# Nanobody mutations at the interface with a Fis family transcriptional regulator

The target is a Fis family transcriptional regulator from Gammaproteobacteria. The site spans helices and neighboring strands, where aliphatic and aromatic side chains lie among polar and charged ones.

Target sequence: MKKSEKKINNQLLKALTEACEASLERFDGFVWLTHFVNYSHFPDSLSVVCIFDTNRQLDNLRHSDNAGSMAQLIKQTLSAQGIEIKDINKHIRFDTEEACKKENAGKWNLRFNQRSAYH

Starting nanobody: EVQLVESGGGLVQPGGSLTLSCAASGSTSGIYWMAWYRQAPGKKRELVAGITSDGIAVYMDSVKGRFTISRDNAKNSVYLQMNSLRAEDTAVYYCAASEFPLIGPRGGYWGQGTLVTVSS

The predicted pose of the binder on its target:
Amino acid sequence: MKKSEKKINNQLLKALTEACEASLERFDGFVWLTHFVNYSHFPDSLSVVCIFDTNRQLDNLRHSDNAGSMAQLIKQTLSAQGIEIKDINKHIRFDTEEACKKENAGKWNLRFNQRSAYH
Amino acid sequence: EVQLVESGGGLVQPGGSLTLSCAASGSTSGIYWMAWYRQAPGKKRELVAGITSDGIAVYMDSVKGRFTISRDNAKNSVYLQMNSLRAEDTAVYYCAASEFPLIGPRGGYWGQGTLVTVSS
Repeated sequence: MKKSEKKINNQLLKALTEACEASLERFDGFVWLTHFVNYSHFPDSLSVVCIFDTNRQLDNLRHSDNAGSMAQLIKQTLSAQGIEIKDINKHIRFDTEEACKKENAGKWNLRFNQRSAYH
Repeated sequence: EVQLVESGGGLVQPGGSLTLSCAASGSTSGIYWMAWYRQAPGKKRELVAGITSDGIAVYMDSVKGRFTISRDNAKNSVYLQMNSLRAEDTAVYYCAASEFPLIGPRGGYWGQGTLVTVSS
């Protein structure tokens, strides 16, 4: 990994750790998040995958102001680390532990590798 | 399947030091993320420190400057050097590993935990 890519990864990890800690307090059913990036097309390639416990909890988020609030939280934490994202909604994906358990026996590496939407 | 075994927990006085160790075995070639989490009684499990296979480390604010995470990829092991320990550091400490950055209290592979008690 190039030194510039290590710097970007450090910035991403710091920002998304802060976003995760805040999200655990604010959004019912949120459990964890991860990210994927192709550094040759950064920041456009950044994908943040936010994992909720149940499909119902995620559905509740999507039918409330909380989806927009979570997106803005992630944008702000990225901005605080020097990563500016114009349209944060294009970079956020949602999934659930319930769906992964049902469809992939709870194996997230299998699910992420099978789903092209996560890149 | 990955197995994680923690060691190094114990009773220590405030201001003291401990080193936690965690060894991964099994299908370890895909492990990217290794981390330490902790859970105090009545509290949620929280990330303490994490480290990538490239050596990039992150820390929760309350442990920055006191704790150091390190990793030996050849031994599939991760370590947490804890200095200047405080009563609020008392918790069960869990080792975790994942093929992806795992930011939060679930997902990935987890050890059984090792108890750290900081008491005078």

In the starting design, CDR2 residues I56 and V58 lie against the helix bearing target L13, and CDR1 residue Y32 hydrogen-bonds to target N9. In CDR3, F100 meets target F36, W108, N109 and F112. P101 and I103 form backbone hydrogen bonds with target T34 and L33, and R106 forms a salt bridge with target D53.

All structures and outcomes here come from comparing computed models, and none is measured. Each mutant is made from and compared with the incumbent, the best design so far. Residues belong to the nanobody unless marked as the target's.

(1) F100L with G104L, both in CDR3, ranks far worse. The mutations remove the ring that meets target F36, W108 and F112 and add bulk near target C20, V31 and W32. The mutant cannot be placed reliably, so its contacts offer no explanation.

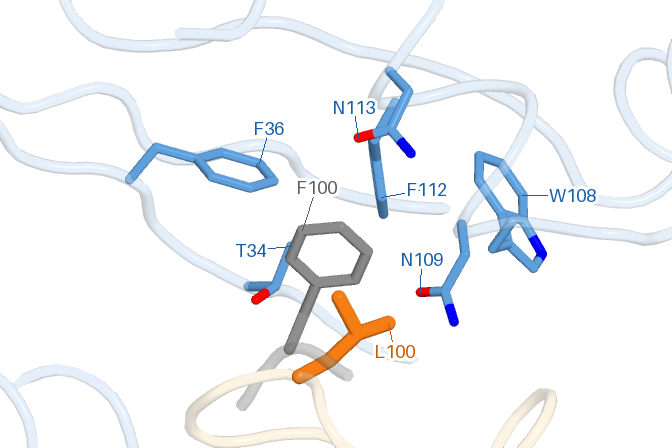
F100L near target F36, W108 and F112, with the old side chain gray, the new one orange and target residues blue. Throughout, dashed lines are the polar contacts of just the one model drawn; the text follows the consensus of the predictions, so the two can differ.

(2) F100L with G104D is predicted to bind worse. L100 keeps target F36 and F112 but loses target W108 and N109, while D104 rests against target W32. Reduced coverage of the aromatic patch and a carboxylate beside a nonpolar ring are both plausible costs.

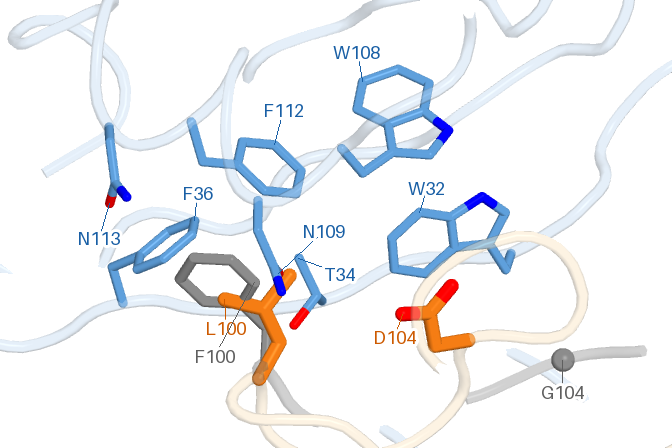
F100L and G104D with target W32, F36, W108, N109 and F112.

(3) Combining F100A and P101Q in CDR3 weakens predicted binding. Q101 preserves the proline's contacts with target L13 and H35 and its backbone hydrogen bond to target T34. A100 only grazes target T34, which suggests that lost aromatic packing is the cost, although neither mutation is tested alone.

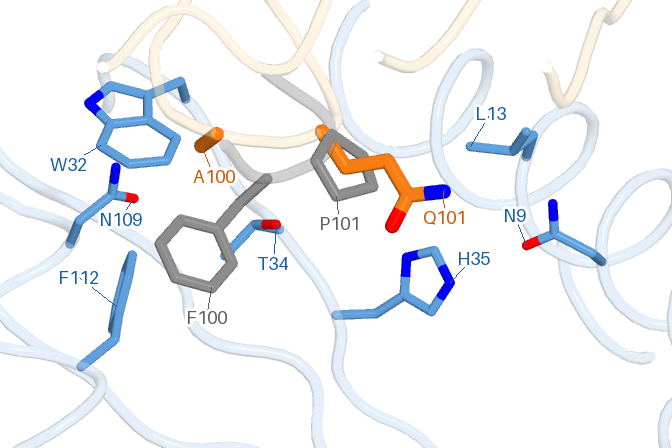
F100A and P101Q with target L13, T34, H35 and F112.

(4) E99D in CDR3 ranks about the same and is not retained. The shorter acid still lies against target N109, so side-chain length seems to matter little here. New contacts from D54 to target M1 and from F100 to target T34 bring no clear benefit.

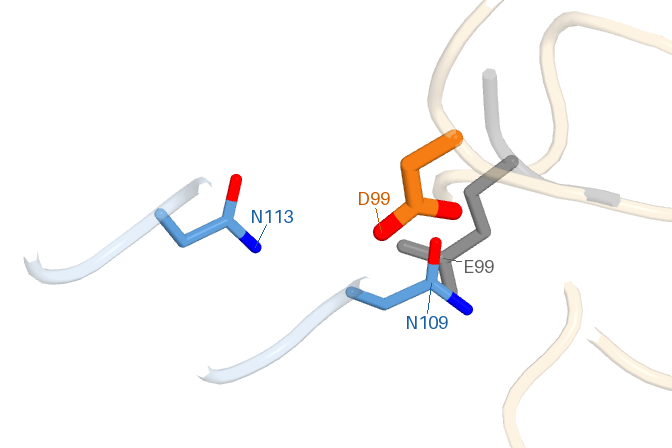
E99D beside target N109 and N113.

(5) I56G in CDR2, together with G104Y, is computed to be unfavorable. I56 covers target K6, N9, N10 and L13, whereas glycine scarcely reaches that helix. Y104 gains target L24, but this may be too little to offset the loss, or the tyrosine may itself fit poorly.

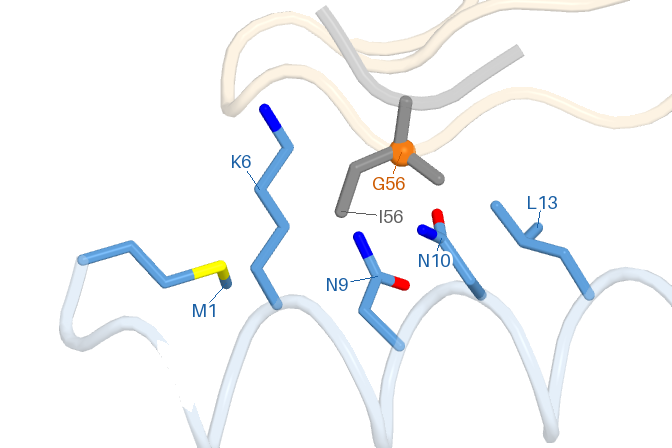
I56G beside target K6, N9, N10 and L13.

(6) The P101L and G104Q mutant ranks worse. L101 retains the proline's contacts, and Q104 reaches target L24 and W32. Elsewhere, D54 gains a hydrogen bond to target N9, while R106 trades its salt bridge with target D53 for packing against target W32. This mix of gains and losses identifies no clear cause.

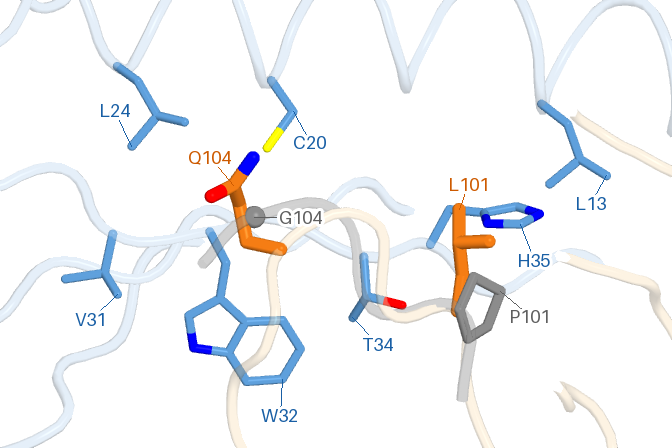
P101L and G104Q with target L13, L24, W32, T34 and H35.

(7) Y32Q in CDR1 leaves predicted binding essentially unchanged. The hydrogen bond to target N9 disappears and glutamine finds no lasting partner, so that bond appears to contribute little. The incumbent keeps Y32.

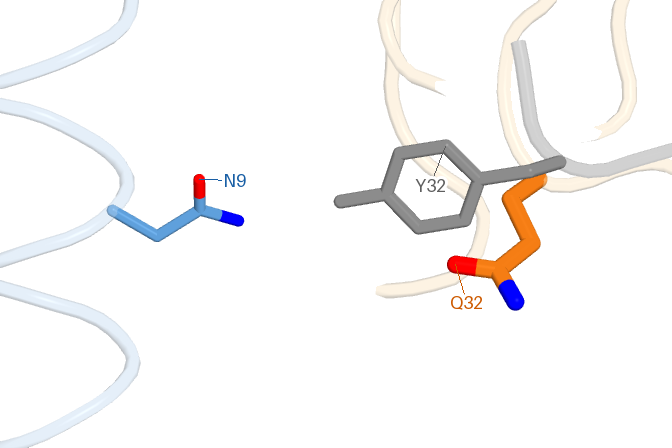
Y32Q beside target N9.

(8) V58L in CDR2 with R106K in CDR3 ranks level with the incumbent, which is still the starting design. Like valine, L58 contacts target L13 and K14. K106 stays against target V31 but lacks the salt bridge to target D53, suggesting that the bridge is dispensable unless the leucine compensates.

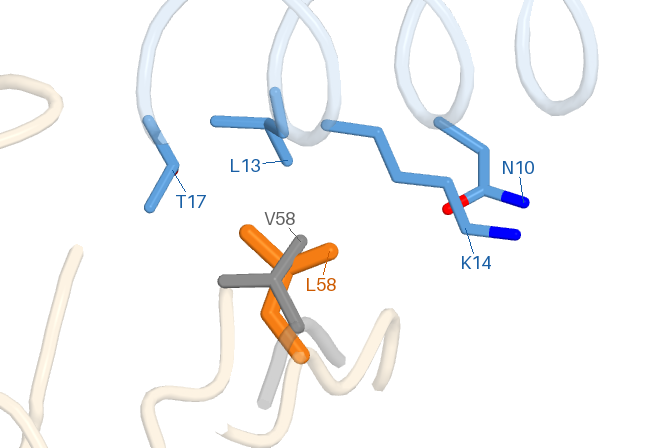
V58L beside target L13, K14 and T17.

(9) G104P is predicted to bind better and becomes the incumbent. Glycine only brushes target C20, V31 and W32, whereas proline sits against target W32. R106 also leaves target V31. Proline rings pack well on aromatic side chains and restrict backbone motion, and either property could explain the gain.

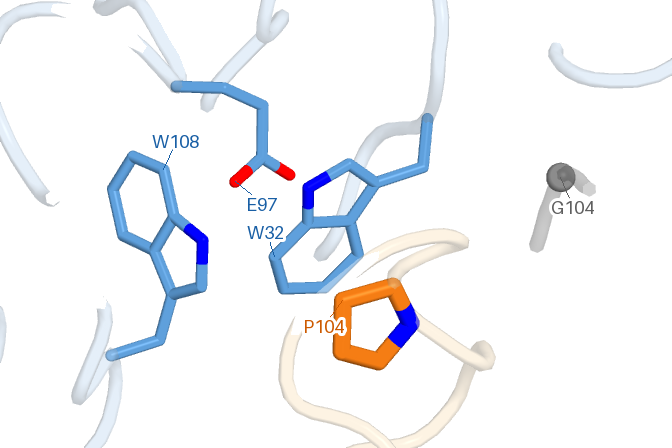
G104P with target W32, E97 and W108, the old binder laid onto the new pose.

(10) With Y32N and P104G, predicted binding is weaker. N32 lacks the hydrogen bond to target N9, and G104 gives up close packing with target W32. Since losing that bond is tolerated in mutant 7 and proline alone helps in mutant 9, the return to glycine is the likelier cause.

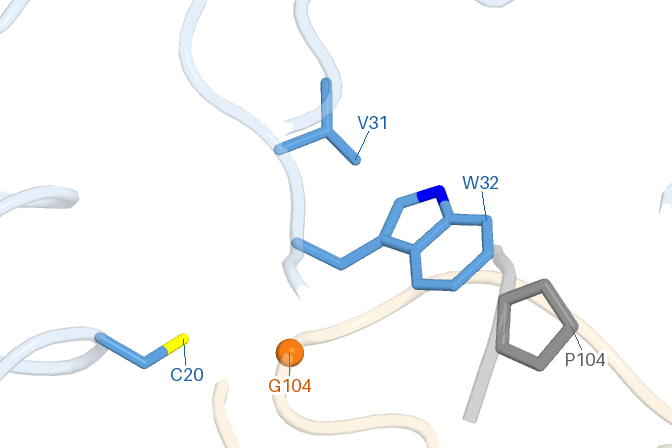
P104G with target C20, V31 and W32, the old binder laid onto the new pose.

(11) The CDR3 pair P105L and R106G ranks worse. In the incumbent, P105 lies against target V31 and W32, which L105 only skims. Glycine at 106 loses the salt bridge to target D53 and hardly reaches target E97. Replacing a proline and introducing a glycine next to it may also loosen the loop.

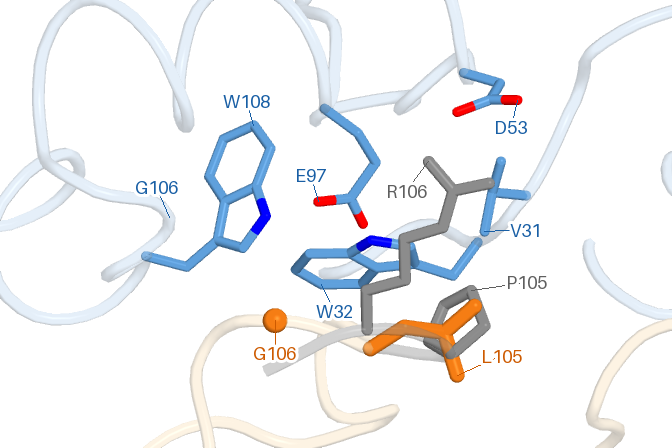
P105L and R106G with target V31, W32, D53 and E97.

(12) P101F with I103A is computed to be favorable, and both are carried forward. In the P104 incumbent, P101 contacts only target H35, and I103 has just a glancing contact with target W32. F101 reaches target L13 and L16 and forms a backbone hydrogen bond to target T34. A103 settles against target W32, and R106 gains a salt bridge to target E97. The phenyl ring plausibly suits the target leucines while alanine lets the loop sit closer, but their contributions are not separated.

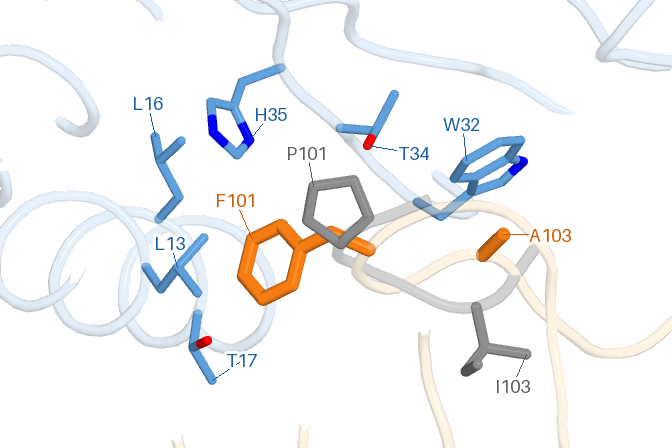
P101F and I103A with target L13, L16, W32, T34 and H35.

(13) A57T in CDR2 with L102A in CDR3 is predicted to bind worse. Position 57 remains at the fringe, near target K14. L102's contacts with target T17 and C20 give way to an A102 contact with target W32, while A103 moves from target W32 to target C20. This rearrangement may cost more than a new hydrogen bond from E99 to target N109 returns.

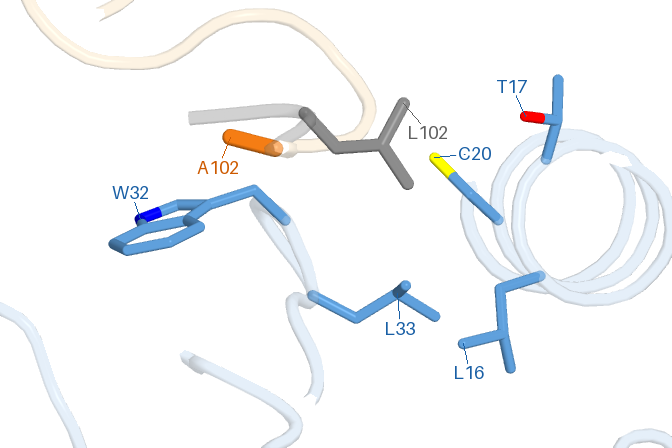
L102A with target T17, C20 and W32.

(14) E99D with P104H gives weaker predicted binding. Either acid makes only faint contact with target N109. H104 keeps target W32 and adds target L24, but V58 loses target T17 and R106 loses its bridge to target E97. E99D alone is neutral in mutant 4, which points to replacement of the proline as the probable cost.

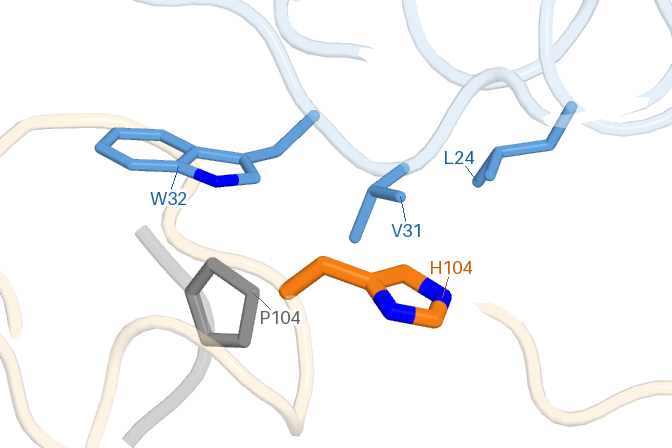
P104H with target L24, V31 and W32.

(15) T52W in CDR2 with F100Q ranks far worse. A large ring replaces a threonine that just reaches target L13, and a polar amide replaces the phenyl ring held among target W32, W108, N109 and F112. Either could disrupt the interface, but no dependable pose emerges to distinguish them.

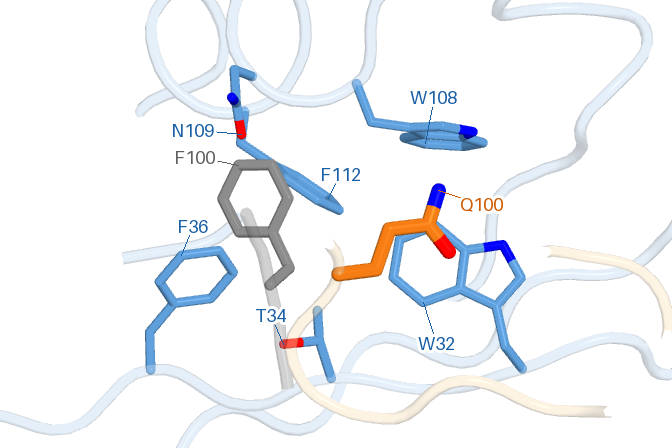
F100Q near target W32, W108, N109 and F112.

(16) With L102G and P105L, predicted binding is stronger, and this mutant becomes the incumbent. G102 gives up target T17 and C20 and only brushes target W32 and L33. P105 has no persistent contact at this stage, whereas L105 meets target V31 and makes a backbone hydrogen bond to target E97. Y32 regains its bond to target N9, and D54 and I56 engage target K6, although A103 leaves target W32 and R106 loses its bridge to target E97. Glycine may let the loop reseat itself. P105L also occurs in the lower-ranked mutant 11, so any benefit from it may depend on its neighbors.

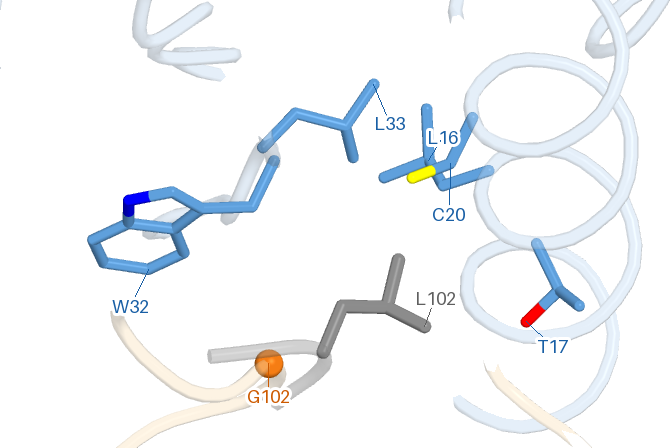
L102G with target T17, C20, W32 and L33.

(17) A57Q with F101L is predicted to bind far worse. Q57 merely grazes target K14. F101 contacts target L13, L16, T34 and H35, but L101 meets only target T17 and lacks the backbone hydrogen bond to target T34. The nanobody shifts, losing contacts with target K6 and N9 and bringing Y37 and L47 to target E21. Loss of the phenyl anchor is a likely cause, though it is not isolated.

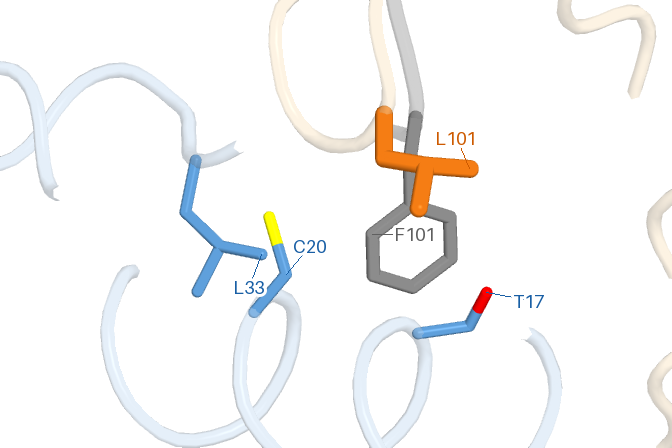
F101L with target T17, C20 and L33, the old binder laid onto the new pose.

(18) G102R with G107Q, both in CDR3, is computed to be strongly unfavorable. The two glycines make little contact, whereas R102 lies against target T17 and C20, and Q107 meets target W32 and W108 and hydrogen-bonds to target E97. However, D54 and I56 lose target K6. The added local contacts do not explain the drop, which may reflect a charge in poorly suited surroundings or a loop shape that needs glycine.

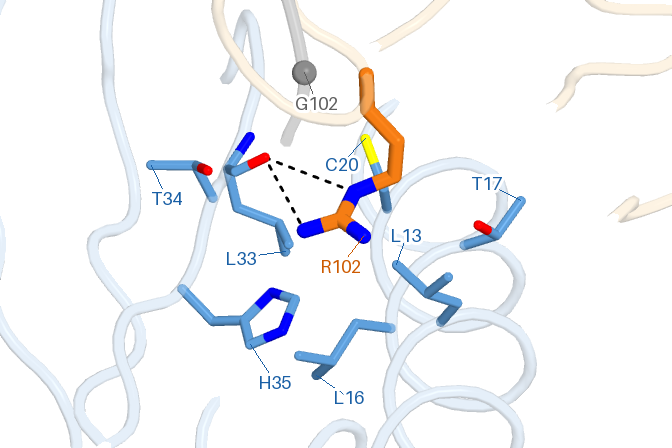
G102R with target L16, T17, C20 and L33.

The best design overall is mutant 16, which carries P101F, L102G, I103A, G104P and P105L. It ranks far better than the start, and its interface is predicted with confidence.

Final nanobody: EVQLVESGGGLVQPGGSLTLSCAASGSTSGIYWMAWYRQAPGKKRELVAGITSDGIAVYMDSVKGRFTISRDNAKNSVYLQMNSLRAEDTAVYYCAASEFFGAPLRGGYWGQGTLVTVSS

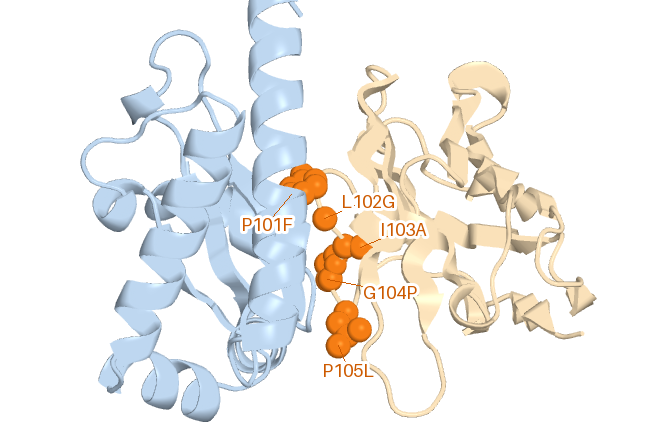
The whole final complex, with the target pale blue, the binder pale orange and side chains that differ from the start as orange spheres.

The predictions favor an interface carried by CDR3. They favor phenylalanine at 100, against target W32, W108 and F112, and again at 101, against target L13 and L16 with a backbone hydrogen bond to target T34. Small residues at 102 and 103 lead into a proline at 104 that rests on target W32, the only gain traced to a single mutation. In this setting, leucine at 105 meets target V31 and bonds through its backbone to target E97. Aliphatic residues at 56 and 58 in CDR2 cover the helix around target L13.

Polar contacts appear more forgiving, since Y32Q, E99D and R106K (with V58L) are tolerated in the starting design. The predictions disfavor mutants that remove either phenyl ring, replace P104, reduce I56 or R106 to glycine, or enlarge G102 and G107 together, although these cautions rest on paired mutations. Added contacts alone do not ensure stronger predicted binding.